# Fitting a nanobody to a nucleotidyltransferase domain

The surface this nanobody covers combines helices, strands and loops, with hydrophobic side chains lying among charged ones and exposed backbone. It belongs to a polymerase beta nucleotidyltransferase domain-containing protein from candidate phyla bacteria. All structures and outcomes here come from computation, not experiment.

Target sequence: MAKMPQRSNVRKISLFGSRLHGDFSDTSDIDLLLELAEPVGYFELVRMQDYFEESLGEKVDLVEPEALSKYFRSQVLAEAEPIYEG

Starting nanobody: QVQLVESGGGLVQAGGSLRLSCAASERILGLMTLGWFRQAPGKEREFVAAITWLTGRTDYADSVKGRFTISRDNNKNTISLQMNSLKPEDTAVYYCAALVFGGVTRDPGEYDHWGQGTQVTVSS

In silico complex, binder last:
Amino acid sequence: MAKMPQRSNVRKISLFGSRLHGDFSDTSDIDLLLELAEPVGYFELVRMQDYFEESLGEKVDLVEPEALSKYFRSQVLAEAEPIYEG
Amino acid sequence: QVQLVESGGGLVQAGGSLRLSCAASERILGLMTLGWFRQAPGKEREFVAAITWLTGRTDYADSVKGRFTISRDNNKNTISLQMNSLKPEDTAVYYCAALVFGGVTRDPGEYDHWGQGTQVTVSS
């Protein structure tokens, strides 16, 4: 088994977007909200995304809360479903 | 901490069927992988089947492929193992296991939580 990159840095991962309500279209990306203790660089974020895609067998879009539009951030955070807690 | 409890084991004739269930004490989170392992007396614990909770991706040991089906029930917070065409070689204690985060793996050392097991005995 491969271990999640940055495992000790991950506080929470939550599902949001179209997959949240049980809509499992095979062509839809899985949108994951990634909450970290310390920010990471782009290359590390890509490594994490690759890991999730291999683990889940589907395309994944990792989003940190700070990358969300300020107009939608509060709603996304309120509606997102936790799927991992560090 | 999460606790896993197996049920549905018992005695069955060869060719018969059994359905095992595993209930979790806490809500199963989407990135968890859950699986079934089995152990016959004097043998090492052997992978049977596993399923990822969020996406439903499965893997099966070659010895059970086509006969056993792992499934999940989000509403009941359980996984199940439907065992058809049972053989005496399937006789073992069956354990439910959970990996807090990770894809499917056949390595029992990777799993974080284990149930106490349920006996399945297949008579000829």

Numbering runs sequentially along each chain, without an antibody scheme. Replacements are always in the binder, and each candidate is built on and compared with the incumbent, the best design so far.

## CDR1 and the flank of CDR3

Binder G30 and L31 make backbone hydrogen bonds with target I83, L31 also nestles against target I13, L56, I83 and Y84, and G103 grazes target S55. Does the G30D, L31W, G103S candidate lose or gain affinity?

Prediction: It loses affinity and cannot be placed reliably. Added bulk may disturb the backbone pairing, though no replacement can be singled out.

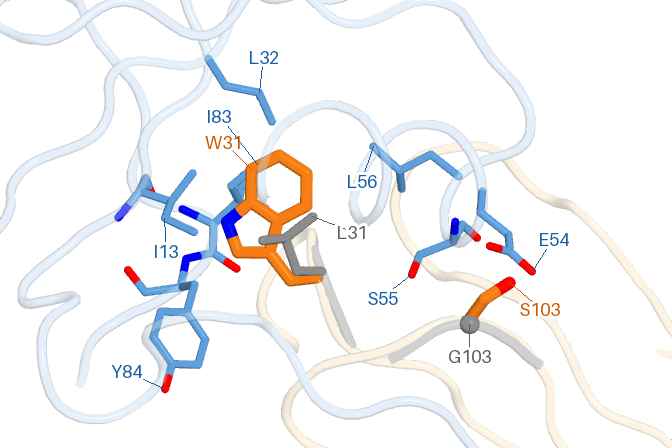
L31W and G103S near target I13, S55, L56 and I83, with old side chains gray, new ones orange and target residues blue. Only one of the repeated predictions is pictured each time, with dashes for its possible hydrogen bonds; the text follows the consensus of the predictions, so the two can differ.

Binder E110 rests against target M1 and hydrogen-bonds to its backbone. Is E110I deleterious to binding?

Prediction: No, it is neutral. Isoleucine cannot make that side-chain bond and only brushes M1, suggesting that the bond contributes little.

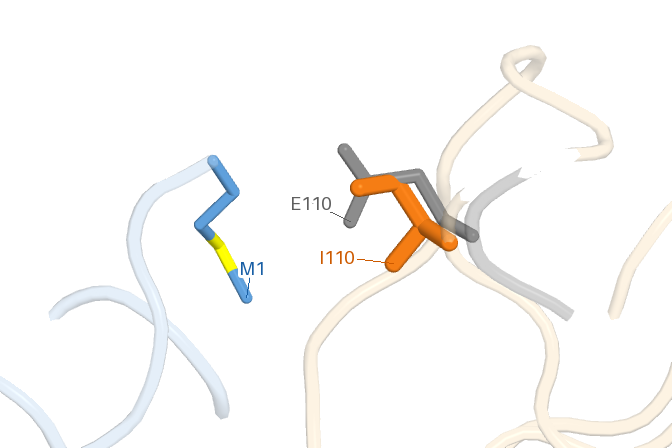
E110I beside target M1.

Binder T105 has no lasting contact with the target. What is the net effect of T105D?

Prediction: No net effect. The aspartate skims target M1, while binder E110 loses its hydrogen bond there. This edge seems tolerant of change.

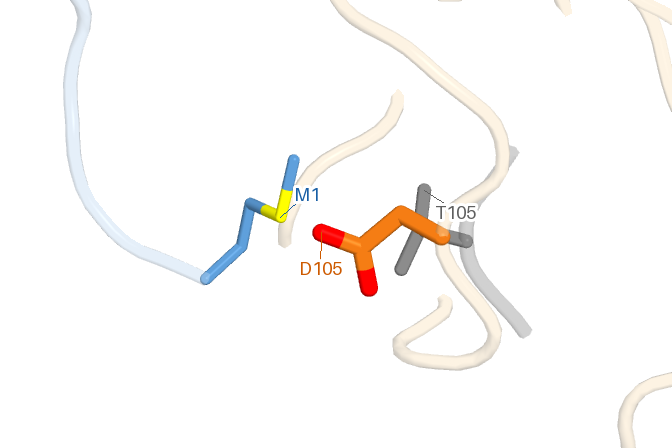
T105D beside target M1.

## CDR2 and its neighbouring loops

Binder T55 hydrogen-bonds to the backbone of target L56 and leans on target L56 and E58. G30 pairs with target I83, and T105 is free. Is G30A, T55M, T105I a gain or a loss?

Prediction: Seemingly a loss, with no dependable binding arrangement. Position 30 may need glycine's backbone freedom, but the other replacements could equally be responsible.

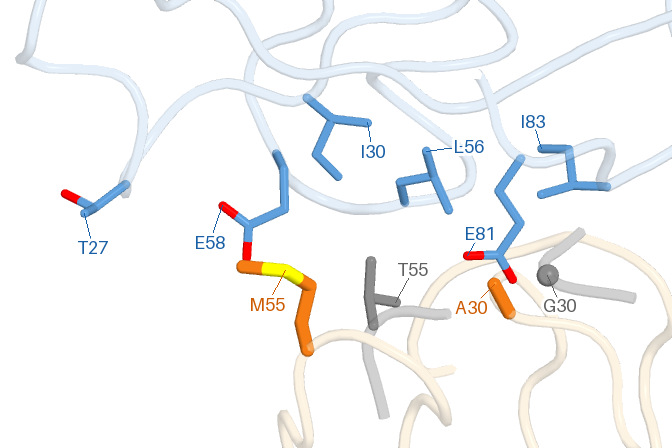
T55M and G30A near target I30, L56, E58 and I83.

Binder L31 sits in the target's hydrophobic patch, V100 lies against target Y84, and G103 grazes target S55. Is binding enhanced by L31N, V100P, G103S?

Prediction: No, diminished, and the model settles on no clear complex. Asparagine is a polar substitute in a greasy site, and proline could reshape CDR3.

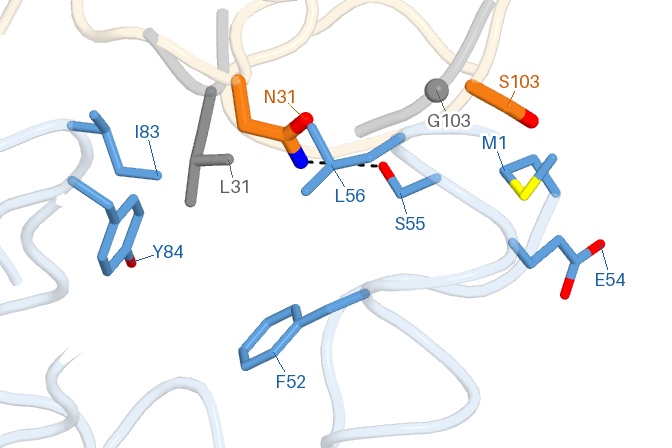
L31N and G103S near target F52, S55, L56 and I83.

Binder R27 forms a salt bridge with target E81, L29 presses on target I83, and L54 lightly touches target L15, I30 and I83. Does R27Y, L29G, L54H lose or gain affinity?

Prediction: It loses affinity, and its placement is uncertain. Giving up a charge pair and hydrophobic bulk together may be too costly.

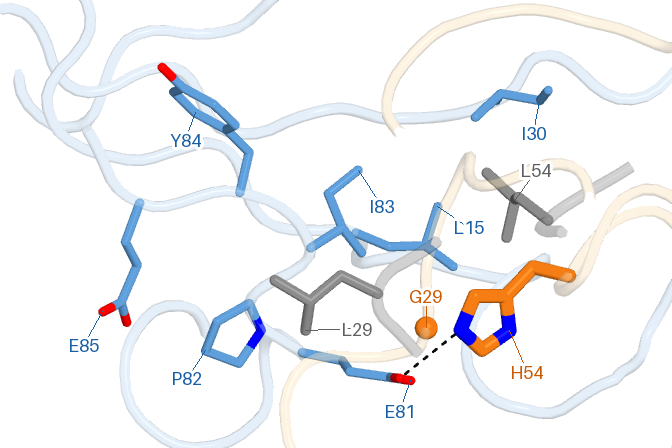
L54H and L29G near target L15, I30 and I83.

Binder T55 still touches target L56 and E58, with a hydrogen bond to the L56 backbone. Is T55L alone deleterious?

Prediction: No, it is neutral. Leucine gives up the bond but reaches target F24 and I30 as well, and binder I28 settles against target P82, I83 and E85. Meanwhile, binder R27 loses its salt bridge, L29 leaves target I83, and L31 leaves target L56. The gains and losses apparently cancel.

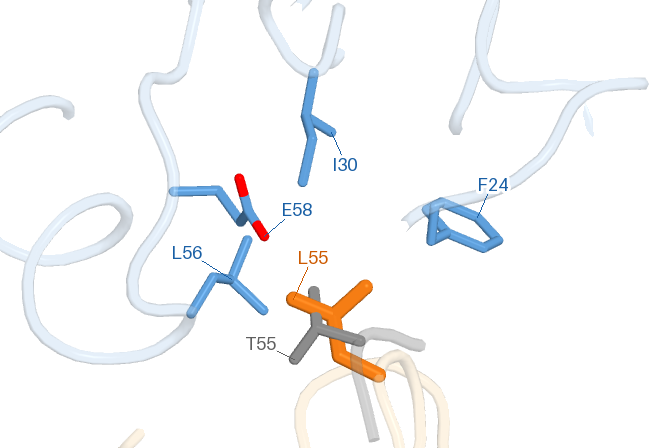
T55L among target F24, I30, L56 and E58.

Binder L99 makes no persistent target contact. What is the net effect of L99I?

Prediction: No net effect. Isoleucine also stays clear of the target. Binder E110 lets go of target M1, again suggesting a dispensable contact.

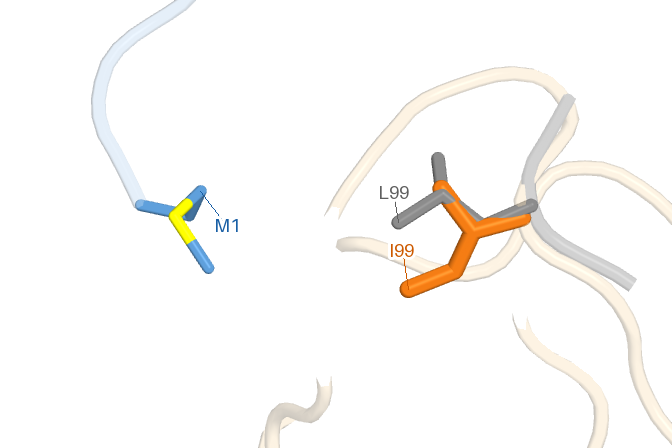
L99I with target M1.

Binder L54 brushes target L15, I30 and I83, while R57 and E110 hydrogen-bond to the backbones of target E54 and M1, respectively. Is L54Q, R57I, E110M a gain or a loss?

Prediction: Seemingly a loss, without a trustworthy placement. Since position 110 tolerates isoleucine, suspicion falls more on the CDR2 pair, which removes a hydrophobic side chain and a hydrogen-bond donor.

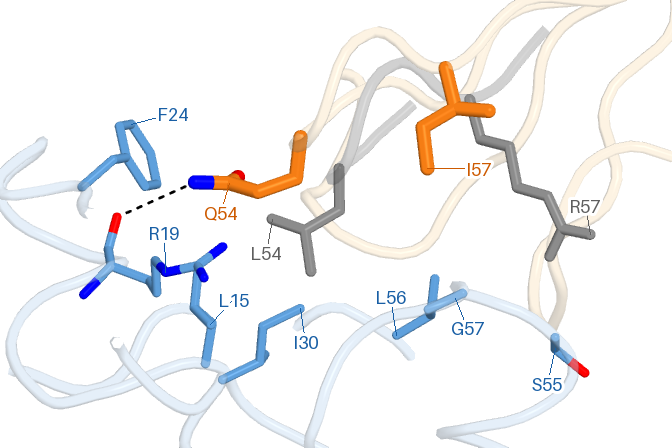
L54Q and R57I near target L15, I30, L56 and G57.

Binder L31 contacts target I13, L56, I83 and Y84, whereas L99 and T105 have no stable partners. Is binding enhanced by L31N, L99I, T105Y?

Prediction: No, diminished, with no well-defined complex. L99I is neutral alone, and L31N now appears in a second losing candidate. Losing that leucine is the likeliest cause, though it is never tested alone.

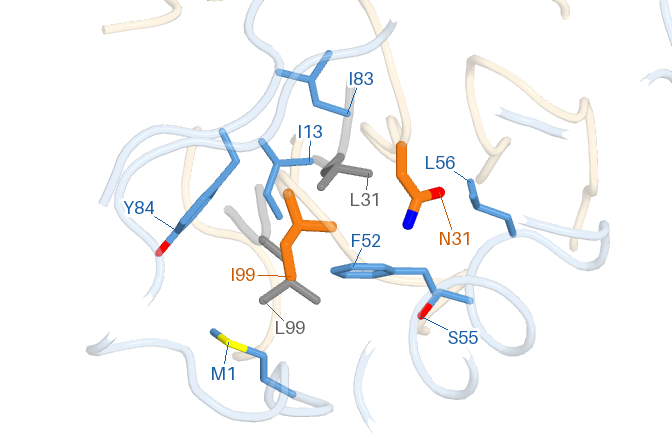
L31N and L99I with target I13, L56, I83 and Y84.

## CDR3, the target's helices and the surrounding contacts

Binder V104 has no regular contact with the target. Does V104N lose or gain affinity?

Prediction: It gains affinity by a large margin, and this candidate becomes the incumbent. Asparagine only skims target M1, binder L54 now rests on target I30, and binder E110 releases target M1. These contacts do not explain so large a gain; an effect on loop shape is possible.

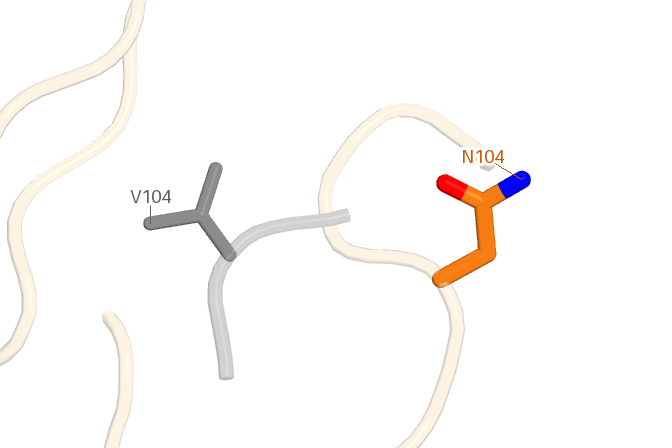
V104N, with no target residue near enough to be drawn.

Binder L29 now lies against target I83 and Y84, T52 grazes target L56, and F101 spreads across target M4, Y51, F52, S55 and Y84. Is L29S, T52S, F101L deleterious?

Prediction: Yes, strongly deleterious. Binder S29 trades packing for a hydrogen bond to the backbone of target I83, L31 loses its own bond there, and S52 still grazes target L56. L101 touches target M4, R7 and Y84 and makes a backbone hydrogen bond to Y51, but leaves F52 and S55. New CDR2 contacts with target G57 and E58 apparently cannot offset the thinner packing and disturbed backbone pairing.

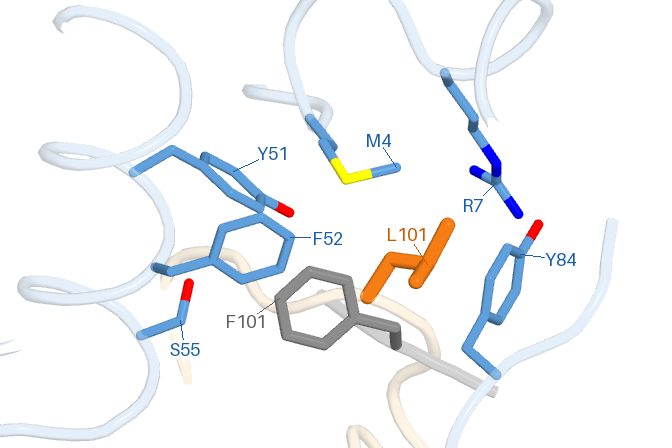
F101L among target M4, R7, Y51, F52 and Y84.

In the incumbent, binder T52 grazes target L56, R57 brushes target S55, L56 and G57, and E110 has no steady partner. What is the net effect of T52Q, R57K, E110D?

Prediction: A net gain, and all these replacements are carried forward. Q52 packs against target L56, K57 lies along target G57 and E58, and D110 remains unengaged. A closer CDR2 fit plausibly helps, with lysine's positive charge suiting the nearby glutamate, but the credit cannot be divided.

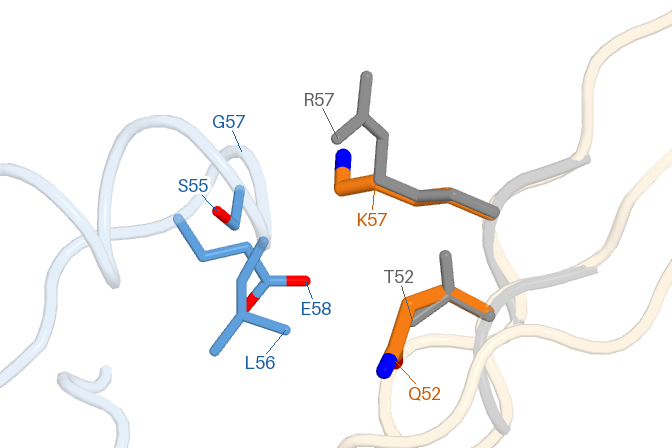
R57K and T52Q beside target S55, L56, G57 and E58.

The backbone of binder G103 now hydrogen-bonds to target Y51. Is G103W a gain or a loss?

Prediction: Seemingly a large loss. Tryptophan leans on target S55, but the bond to Y51 disappears and binder L31 loses contact with target F52. The loop, as it stands, may accommodate the large ring poorly.

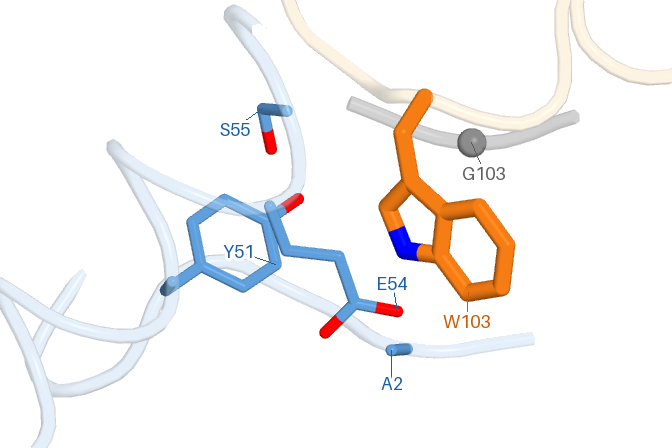
G103W near target Y51, E54 and S55.

Binder G30 pairs with the backbone of target I83, G102 skims target Y51 and S55, and N104 grazes target M1. Is binding enhanced by G30I, G102D, N104D?

Prediction: No, greatly diminished, and no credible placement emerges. Replacing the glycines may strain both loops, and the helpful asparagine is also gone.

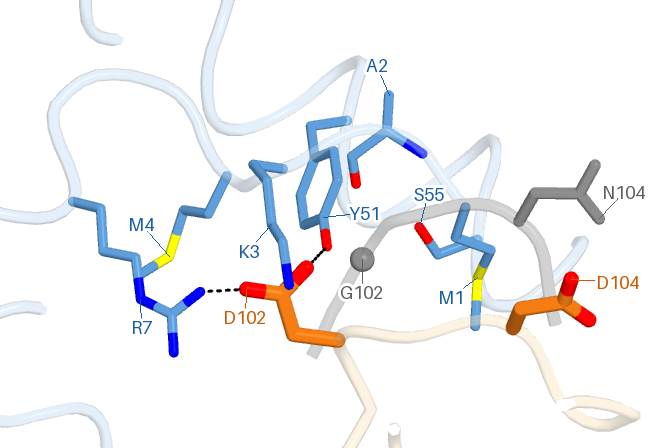
G102D and N104D near target M1, Y51 and S55.

Binder V100 touches target Y84, F101 covers target M4, Y51, F52, S55, L56 and Y84, and G103 bonds to target Y51. Does V100D, F101V, G103W lose or gain affinity?

Prediction: It gains affinity and becomes the incumbent. D100 forms a salt bridge with target R7, V101 keeps target M4 and Y84, and W103 rests on target S55. Binder N104 packs against target M1, while K57 exchanges contact with target E58 for a hydrogen bond to the S55 backbone. Since G103W alone is strongly unfavorable, context matters: the smaller valine may make room for the ring, or the salt bridge may outweigh its cost.

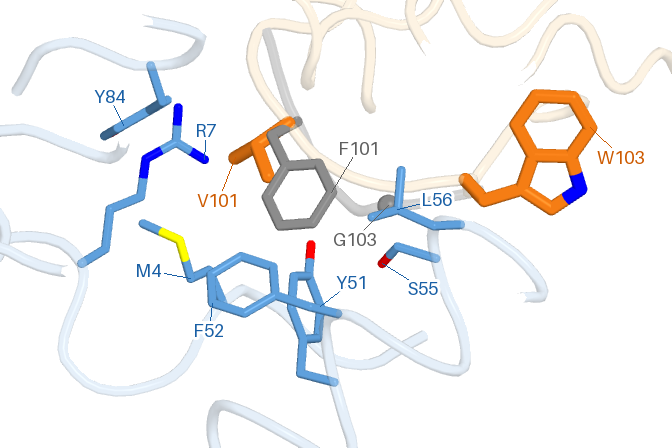
F101V and G103W near target M4, R7, S55 and Y84.

## The interface as a whole

The best design carries T52Q, R57K, V100D, F101V, G103W, V104N and E110D. It is predicted to bind far better than the starting nanobody, with a confidently modelled interface in which binder D110 also forms a salt bridge with target K3.

Final nanobody: QVQLVESGGGLVQAGGSLRLSCAASERILGLMTLGWFRQAPGKEREFVAAIQWLTGKTDYADSVKGRFTISRDNNKNTISLQMNSLKPEDTAVYYCAALDVGWNTRDPGDYDHWGQGTQVTVSS

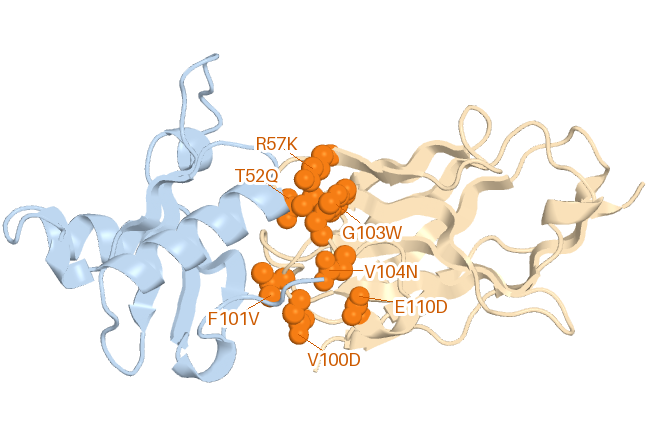
The final complex, with the target pale blue, the binder pale orange and side chains that differ from the start as orange spheres.

The predictions favor keeping CDR1 intact. Binder G30 and L31 pair with the backbone of target I83, L29 and L31 supply aliphatic side chains to the hydrophobic patch around it, and R27 meets target E81. In CDR2, they favor Q52, L54, T55 and K57 gathered around target L56, with lysine donating hydrogen bonds to the target's E54 and S55 backbone.

In CDR3, they favor asparagine at 104, the only replacement that helps when tested alone, and the combination of D100, V101 and W103: an acid facing target R7, a compact hydrophobe against target M4 and Y84, and a ring on target S55. Positions 99, 105 and 110 tolerate the single replacements tried.

The predictions discourage tryptophan at 103 without its accompanying changes. Less firmly, because these are only tested in groups, they also discourage replacing G30 or exchanging the leucines at 29, 31 and 54 for polar or very differently sized residues.